A nanobody against the DnaB helicase

A leucine sits just after a glycine in a loop of the target, within a site otherwise built mostly from helices. The target is the helicase DnaB from Cyanobacteriota, possibly just one domain of it, and the binder is a 117-residue nanobody. All structures and binding outcomes here come from a model, and none has been measured.

Target sequence: MQKRFGVHGPQPRLAQLLTEGLDQLEPLRSHTLTRLEELRPVILSESLRRRVNPMLVAAVLFDEMQHAKPGESHPIAAHSGLFSTLGPAQLGLGEMVHQGLLPADATPEQLEAARDALLDPEQNVTLLVGKFERLQKELELTTPLPPIASRSPHEAKALATLAYLHNGKLDYPARVLRYMQDPELHALLYGNRRKQLPPLI

Starting nanobody: EVQLVESGGGLVQPGGSLRLSCAASGGAIILLKLGWFRQAPGKEREFVAAIDRLKRTTAYADSVKGRFTISADNSKNTAYLQMNSLKPEDTAVYYCAKIRGSTPTDWGQGTLVTVSS

Predicted structure:
């Protein structure tokens, strides 16, 4: 099984150490893991309900939050239109149109409400899961459900494709697949935790 | 800020039907988790039905399952509660509310439904 997409290529050793060192910066990593743990209930419930791999969702969220630009979450800056993507998963208004949640000819009030939804962490994660469900159906992809990244080359390629379509950068799939194999991320999702009460819907 | 206004209440005979409307302003109904609640005289407000457009889910109280249907029309920025096979026990003031998490907030003024011969 190919566990990593291109991670052990002919990269210089120093570049690998710097990249991994940045991902392991303790204050930033610890903060991101705390935010991710707060989102654990929606990650698990929505991913399992929609047949999306929860580790893919968590890995994408982890990466996007680790590399978030300063000010992206500020309401004034978000409503100014300065950022094309918003919230912990870095989703755009176009995805809301793709999911049928925002009309193509949305009014200014509808656009403002859409940006507020993207800034709400739980709604943002719900939309990310909806994106992967939509892409899986449109592209006829089958991904492994729990809790491992892949058991076959087919499943690894499907996960890499979904990651690529989220961000569009060629190095992104390998990074996401690496995070999906992170034992701490895995334990965060599937370790023994107090059961959260289900929401009213 | 979202403002909700209910309409469509009235007097109906047992076995009849009514459709309640919840019109929204200041936001987009397609992005709202909305619920219908009702309060009979001398009773506490109780849950009736909810819709979550983001999750594409609906939920109903056991007492109304199969008889009531919640829906939304994005073009009219309005949510609906279709009530069929009405019983005298359905008599109440019906409220539309925004739901945040599991908590209803931002209530409408209510619309009275009376089911009586």
């Amino acid at each position: 099984m190919q566990k990593r997409f291109g991670v052990h290529g002919p990269q210089p050793r120093l570049a690998q150490l710097l990249t991994e060192g940045l991902d392991q910066l303790e204050p930033l990593r610890s903060h991101t893991l705390t935010r991710l743990e707060e989102l654990r209930p929606v990650i698990l419930s929505e991913s399992l309900r929609r047949r999306v791999n929860p580790m893919l969702v968590a890995a994408v969220l982890f990466d996007e939050m680790q590399h978030a630009k300063p000010g992206e979450s500020h309401p004034i800056a978000a409503h100014s239109g300065l950022f094309s993507t918003l919230g912990p998963a870095q989703l755009g208004l176009g995805e809301m149109v793709h999911q049928g949640l925002l009309p193509a000819d949305a009014t200014p009030e509808q656009l403002e409400a859409a940006r507020d939804a993207l800034l709400d962490p739980e709604q943002n994660v719900t939309l990310l899961v909806g994106k992967f469900e939509r892409l899986q159906k449109e592209l006829e992809l089958t991904t492994p459900l729990p809790p491992i990244a892949s058991r076959s080359p087919h499943e690894a390629k499907a996960l890499a494709t979904l990651a690529y379509l989220h961000n569009g950068k060629l190095d992104y799939p390998a990074r996401v697949l690496r995070y999906m194999q992170d034992p701490e991320l895995h334990a965060l999702l599937y370790g023994n935790r107090r059961k959260q009460l289900p929401p009213l819907i | 800020e979202v403002q909700l206004v209910e309409s469509g209440g009235g007097l109906v005979q047992p076995g009849g039907s009514l459709r309640l409307s919840c019109a929204a302003s200041g936001g987009a109904i397609i992005l709202l988790k909305l619920g219908w609640f009702r309060q009979a005289p001398g009773k506490e407000r109780e849950f009736v039905a909810a819709i979550d457009r983001l999750k594409r889910t609906t939920a109903y109280a056991d007492s109304v399952k199969g008889r009531f249907t919640i829906s939304a029309d994005n073009s009219k920025n309005t949510a609906y509660l279709q009530m069929n096979s009405l019983k005298p026990e359905d008599t109440a003031v019906y409220y539309c509310a925004k739901i945040r998490g599991s908590t209803p907030t931002d209530w409408g003024q209510g619309t009275l439904v009376t089911v009586s011969s």

Numbering is sequential along each chain, with no antibody scheme. Initially, the binder's CDR1 rests Ile30 on the target's loop leucine, Leu101, and Leu31 on Met96, Ala113 and Ala114. In CDR2, Leu54 meets the target's Leu101, Gln123 and Leu127, while Lys55 forms a salt bridge with Glu46. Every swap is in the binder, and the residues it contacts are the target's. Each mutant is made from the best design so far, the incumbent, and compared with it.

1. What happens on changing alanine 28 to proline in CDR1? Predicted affinity decreases. The alanine only grazes Gln110 and Ala113, and the mutant cannot be placed reliably on the target. Proline restricts the backbone and may distort the loop. The starting design remains the incumbent.

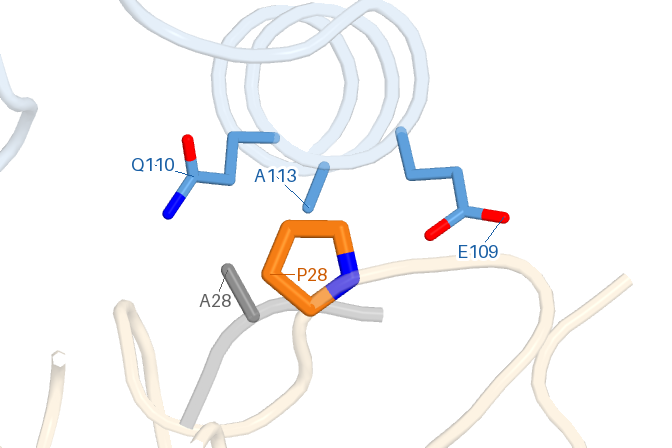
Alanine 28 to proline near the target's Glu109, Gln110 and Ala113, with old side chains gray, new ones orange and target residues blue. Dashes in these pictures mark polar contacts in a single prediction; the text follows the consensus of the predictions, so the two can differ.

2. How does aspartate 52 to phenylalanine fare in CDR2? It is a far poorer predicted binder and is dropped. The aspartate has no lasting hold on the target, and the mutant's placement is uncertain, so contacts offer no explanation. A large ring may disturb the loop itself.

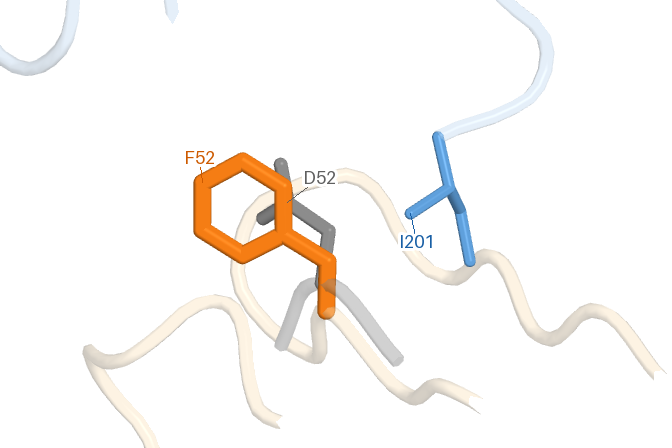
Aspartate 52 to phenylalanine, with the target's Ile201.

3. Suppose CDR1 takes glycine 27 to tryptophan, isoleucine 30 to leucine and leucine 31 to phenylalanine: what follows? The mutant ranks lower and is set aside. Beforehand, Gly27 brushes Ala113, Ile30 rests on Leu101, and Leu31 lies against Met96, Ala113 and Ala114. Afterwards, no dependable binding position emerges. Two new rings could crowd this surface, but no single swap can be blamed.

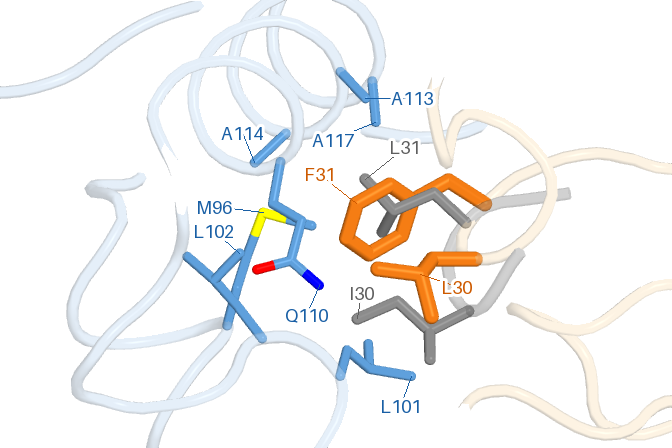
Leucine 31 to phenylalanine and isoleucine 30 to leucine, near the target's Met96, Leu101, Ala113 and Ala114.

4. What about leucine 31 to lysine, with isoleucine 99 to leucine in CDR3? The pair is predicted to impair binding, so the incumbent stays. The binder's Ile99 has no regular partner, whereas Leu31 covers a nonpolar patch of methionine and alanines. A charge would plausibly be unwelcome there, though the swaps are not separated and the new arrangement is unresolved.

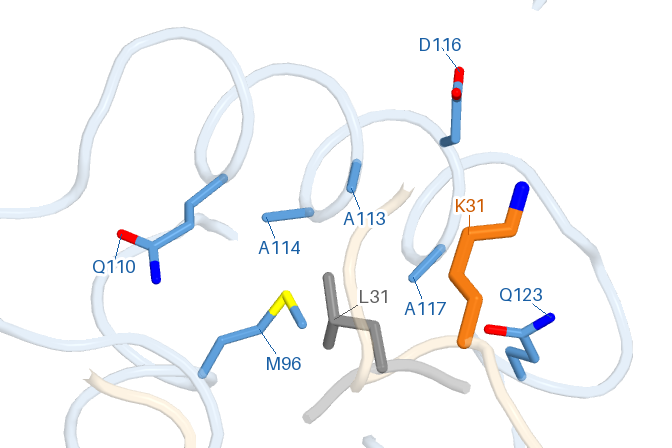
Leucine 31 to lysine, near the target's Met96, Ala113 and Ala114.

5. What does aspartate 52 to valine do? The modelled interface deteriorates, and the swap is discarded. There is no steady contact to lose, yet the mutant finds no clear position. Since both a small and a large hydrophobic replacement lose ground, the aspartate's polarity may help support CDR2.

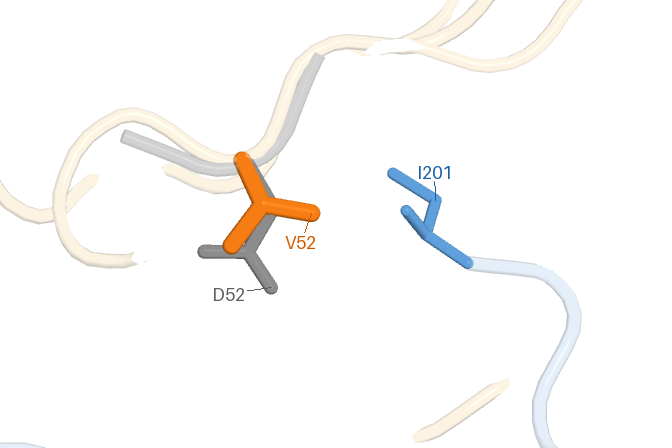
Aspartate 52 to valine, laid onto the earlier design's pose, with the target's Ile201.

6. How does the binder respond to lysine 55 to alanine? Predicted affinity decreases, and the lysine stays. It lies against Glu46, pairs with its charge and hydrogen-bonds to Arg49 through its own backbone. The mutant's placement is uncertain, but alanine has neither the reach nor the charge for Glu46, a likely reason for the loss.

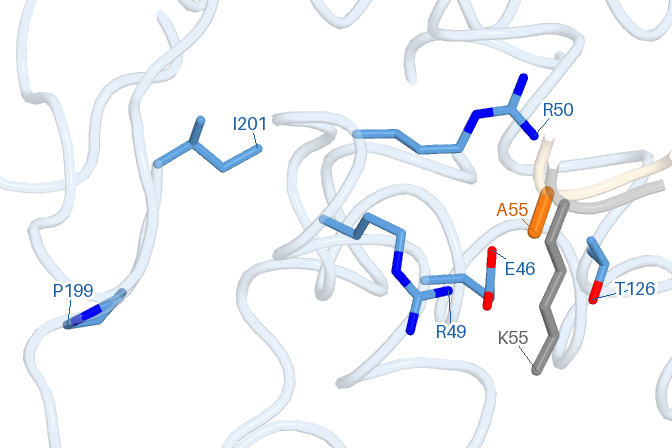
Lysine 55 to alanine, near the target's Glu46, Arg49 and Arg50.

7. What comes of arginine 100 to lysine in CDR3? This mutant ranks higher and becomes the incumbent. Both side chains are positive, and neither consistently touches the target, so the contacts leave the gain unexplained.

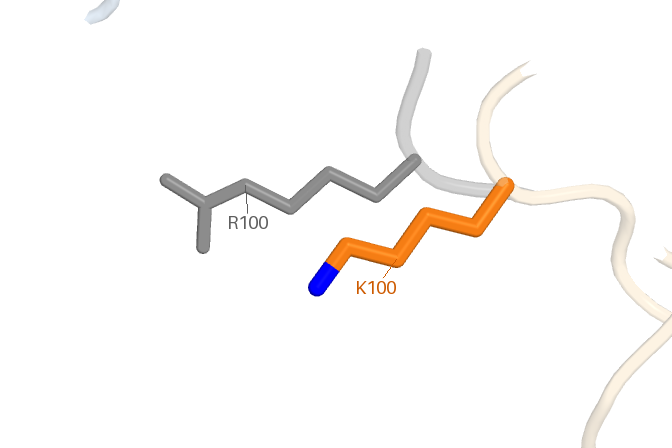
Arginine 100 to lysine, with no target residue close enough to be drawn.

8. What if we combine isoleucine 30 to leucine with leucine 54 to isoleucine? The modelled interface improves, and both swaps carry forward. Position 30 trades Leu101 and Leu102 for Leu102, Gln110, Ala113 and Ala114. Position 54 keeps Gln123, Thr126 and Leu127 and adds a hydrogen bond from its backbone to Arg50. Elsewhere, the binder's Leu32 reaches Met96 and Lys55 reaches Thr126, while Arg56 exchanges a hydrogen bond to Gln99's backbone for a salt bridge with Glu133. Moving a side chain's branch point appears to reseat the loops, though the credit cannot be divided.

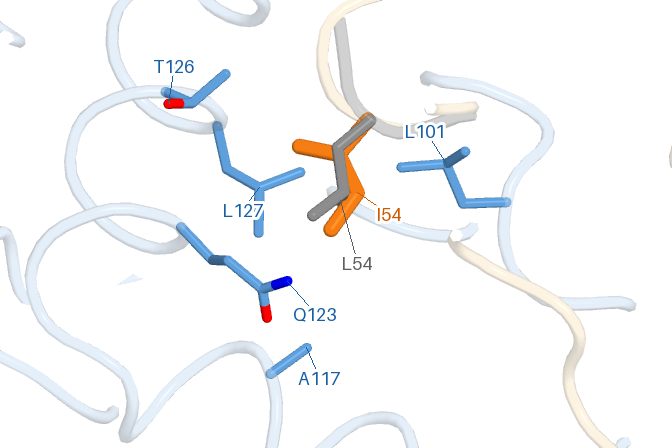
Leucine 54 to isoleucine, near the target's Gln123, Thr126 and Leu127.

9. Where do leucine 30 to isoleucine, glycine 101 to arginine and serine 102 to tyrosine leave us? The mutant is a poorer predicted binder and is not kept. Ile30 holds Leu102 and Gln110 but loses Ala113 and Ala114, and the binder's Leu32 leaves Met96. In CDR3, the new arginine finds no partner and the tyrosine merely skims Glu122. The thinner CDR1 packing may contribute.

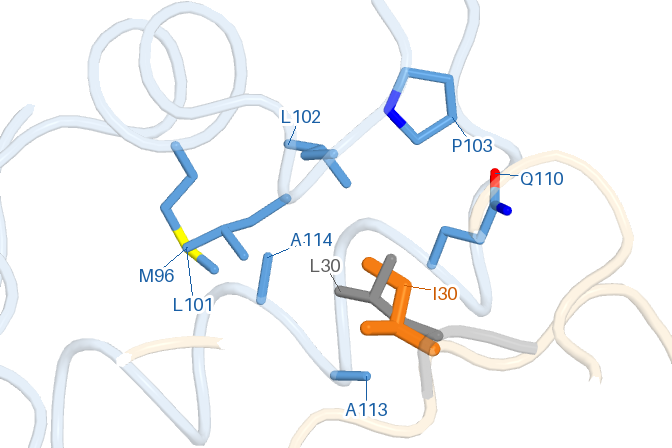
Leucine 30 to isoleucine, near the target's Leu102, Gln110, Ala113 and Ala114.

10. How do alanine 28 to valine and leucine 30 to tryptophan fare together? Predicted affinity decreases sharply, and both are dropped. Position 28 stays at the fringe near Gln110, but Trp30 keeps none of leucine's contacts. The binder shifts, with Leu31 taking up Met96 and Ala113 as Leu32 lets go of Met96. The tryptophan is probably too bulky for the space between the target's loop and helix.

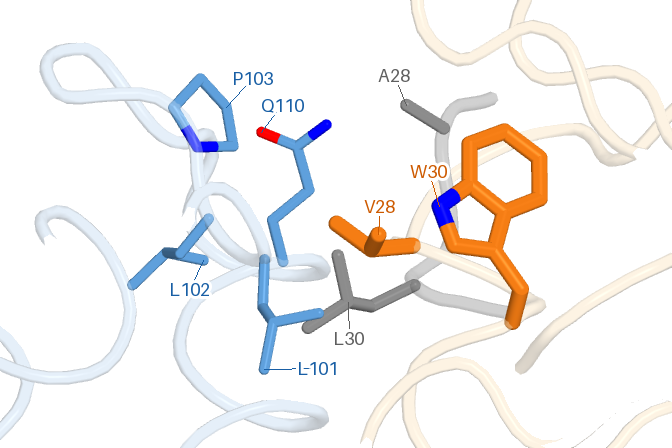
Leucine 30 to tryptophan and alanine 28 to valine, with the old binder laid onto the new pose, near the target's Leu101, Leu102, Pro103 and Gln110.

11. What is the effect of lysine 55 to glutamate with threonine 58 to leucine? They are predicted to impair binding, leaving the incumbent in place. Glu55 retains the backbone bond to Arg49 but loses Glu46 and Thr126, while position 58 engages nothing in either form. Repulsion from Glu46 is a reasonable inference.

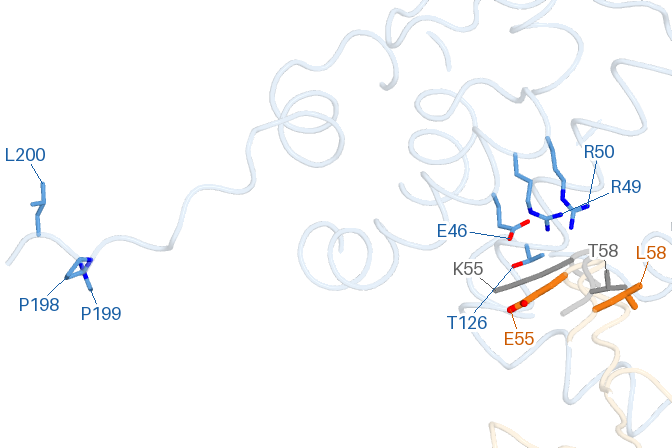
Lysine 55 to glutamate and threonine 58 to leucine, near the target's Glu46, Arg49 and Thr126.

12. What happens when CDR3 takes glycine 101 to isoleucine and serine 102 to methionine? The mutant ranks lower and goes no further. Neither position settles against the target before or after, and the binder's Ala28 even gains a contact with Glu109. The contacts do not account for this result.

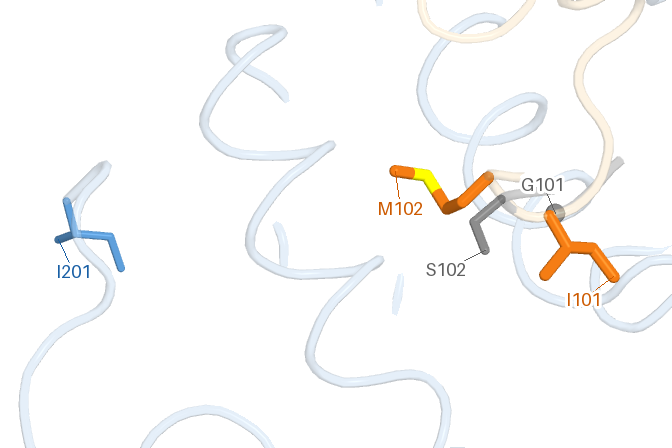
Serine 102 to methionine and glycine 101 to isoleucine, with the target's Ile201.

13. And arginine 53 to proline in CDR2? The modelled interface deteriorates greatly, so the swap is rejected. Arginine lightly touches Gly100 and Leu101, and proline only Leu101, but the whole binder moves. Its Leu30 loses Leu102, Gln110 and Ala113, while Leu31 lands on Met96, Ala113 and Ala114. A constrained CDR2 backbone may be displacing CDR1.

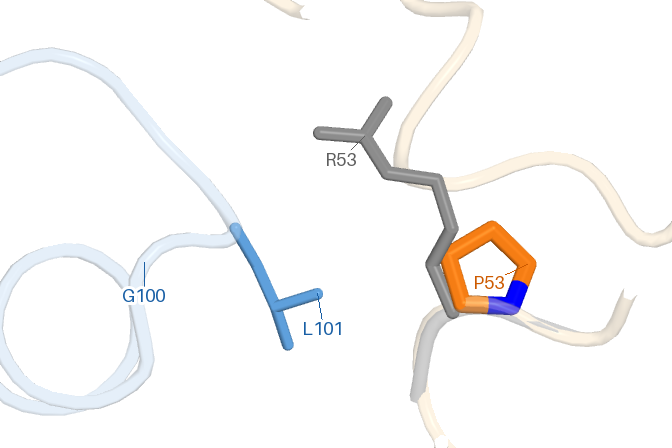
Arginine 53 to proline, near the target's Gly100 and Leu101.

14. What follows from isoleucine 29 to threonine, leucine 34 to valine and arginine 53 to serine? Predicted affinity increases, giving a new incumbent. Where Ile29 only grazed Gln110, Thr29 hydrogen-bonds to it through its backbone. Position 34 stays out of contact, and Ser53 brushes Leu101. The binder's Gly27 gains a backbone bond to Thr107, and framework Asn74 settles on Leu101. These gains seem to outweigh the loss of Leu30's contact with Ala113, Leu32's with Met96 and Lys55's with Thr126. Smaller side chains may allow a closer fit, but no swap is isolated.

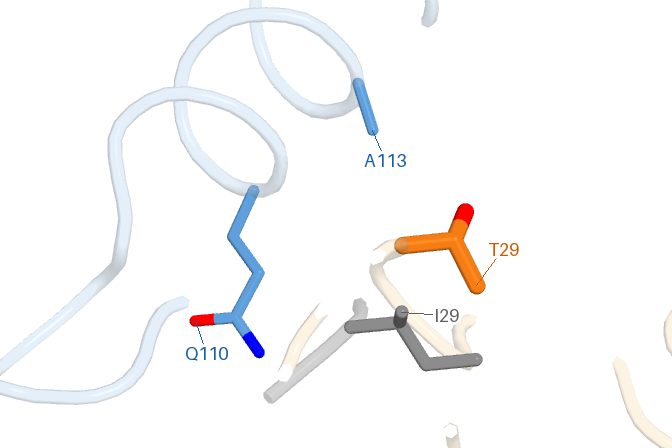
Isoleucine 29 to threonine, near the target's Gln110 and Ala113.

15. How about leucine 30 to isoleucine, leucine 32 to phenylalanine and isoleucine 54 to leucine? This is a much poorer predicted binder, and the incumbent stands. Position 30 loses Leu102, Pro103 and Ala114, keeping only Gln110. Position 32 moves from Leu101 to Met96 and Ala117, position 54 exchanges Thr126 for Leu101, and the binder's Gly27 loses its bond to Thr107. Together, the swaps appear to pull CDR1 away from the target's loop.

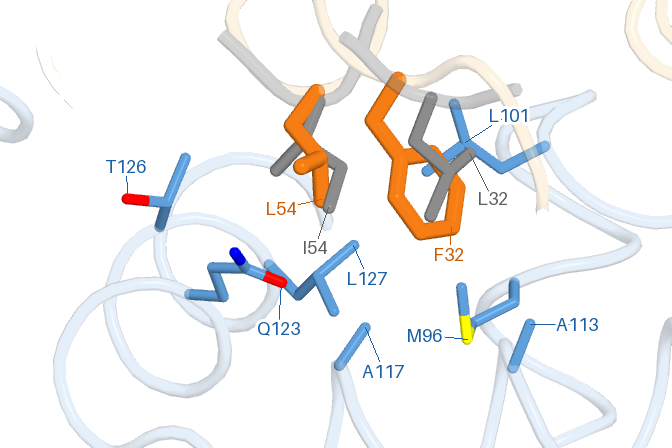
Isoleucine 54 to leucine and leucine 32 to phenylalanine, near the target's Met96, Leu101, Ala117 and Thr126.

16. What does leucine 30 to isoleucine do alone? It ranks lower, and leucine is retained. Isoleucine keeps Leu102, Gln110 and Ala114 but trades Pro103 for Ala113. This isolates a predicted preference for leucine in this design, perhaps because branching farther from the backbone suits the space.

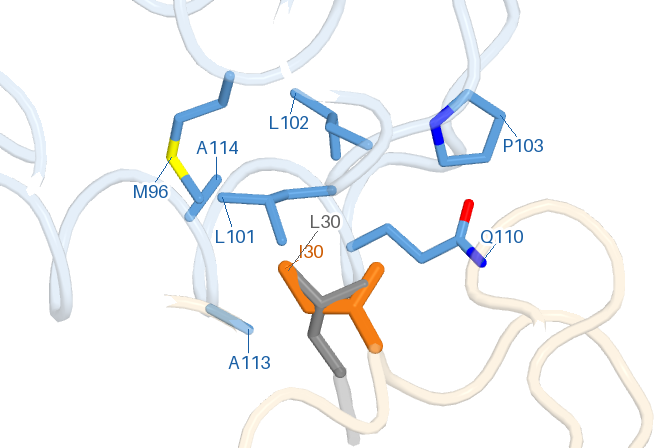
Leucine 30 to isoleucine, near the target's Leu102, Pro103, Gln110 and Ala113.

17. What results from lysine 55 to aspartate with threonine 57 to tyrosine? The pair is predicted to impair binding and is not adopted. Asp55 keeps the backbone bond to Arg49 but loses Glu46. Tyr57 gives up threonine's light touch on Arg49, and the binder's Arg56 comes near the similarly charged Lys137. As with alanine and glutamate, losing a long, positive side chain beside Glu46 probably contributes.

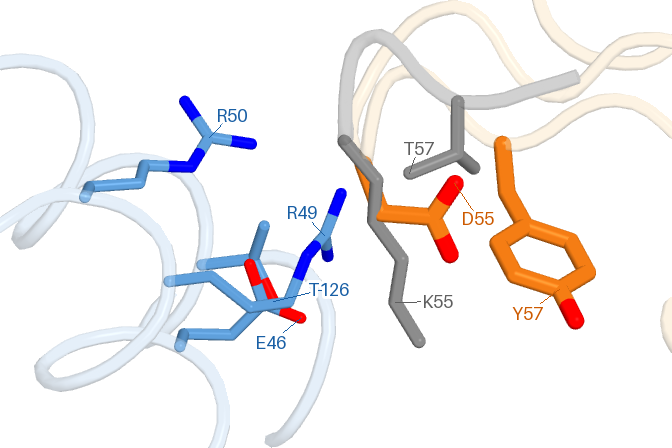
Lysine 55 to aspartate and threonine 57 to tyrosine, near the target's Glu46, Arg49 and Arg50.

The best design overall is mutant 14, which differs from the start at Thr29, Leu30, Val34, Ser53, Ile54 and Lys100. It ranks far higher than the starting nanobody, and its modelled interface carries moderate confidence.

Final nanobody: EVQLVESGGGLVQPGGSLRLSCAASGGATLLLKVGWFRQAPGKEREFVAAIDSIKRTTAYADSVKGRFTISADNSKNTAYLQMNSLKPEDTAVYYCAKIKGSTPTDWGQGTLVTVSS

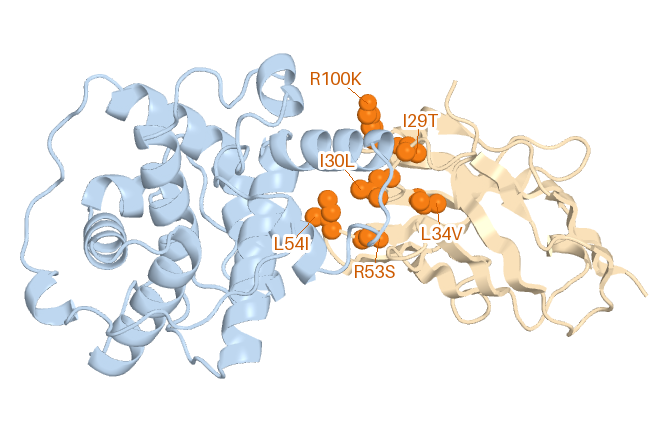
The whole final complex, with the target pale blue, the binder pale orange and side chains that differ from the start as orange spheres.

What, then, does this target want? The predictions favor medium-sized aliphatic side chains on its loop and neighboring helices. The binder's Leu30 fits among Leu102, Pro103, Gln110 and Ala114, its Ile54 lies on Gln123, Thr126 and Leu127, and its Leu32 and Asn74 cover Leu101. Beside Glu46, they favor the long, positive Lys55. Backbone hydrogen bonds complete the interface, from binder positions 27, 29, 54 and 55 to the target's Thr107, Gln110, Arg50 and Arg49, respectively. The binder's Arg56 remains near the target's Arg50, a possible repulsion left untested.

The predictions disfavor proline at binder positions 28 and 53, hydrophobic replacements for Asp52, isoleucine at 30 and alanine at 55. With less certainty, because these swaps come in combinations, they also argue against aromatic rings in CDR1, acidic residues at 55 and larger side chains at binder positions 101 and 102.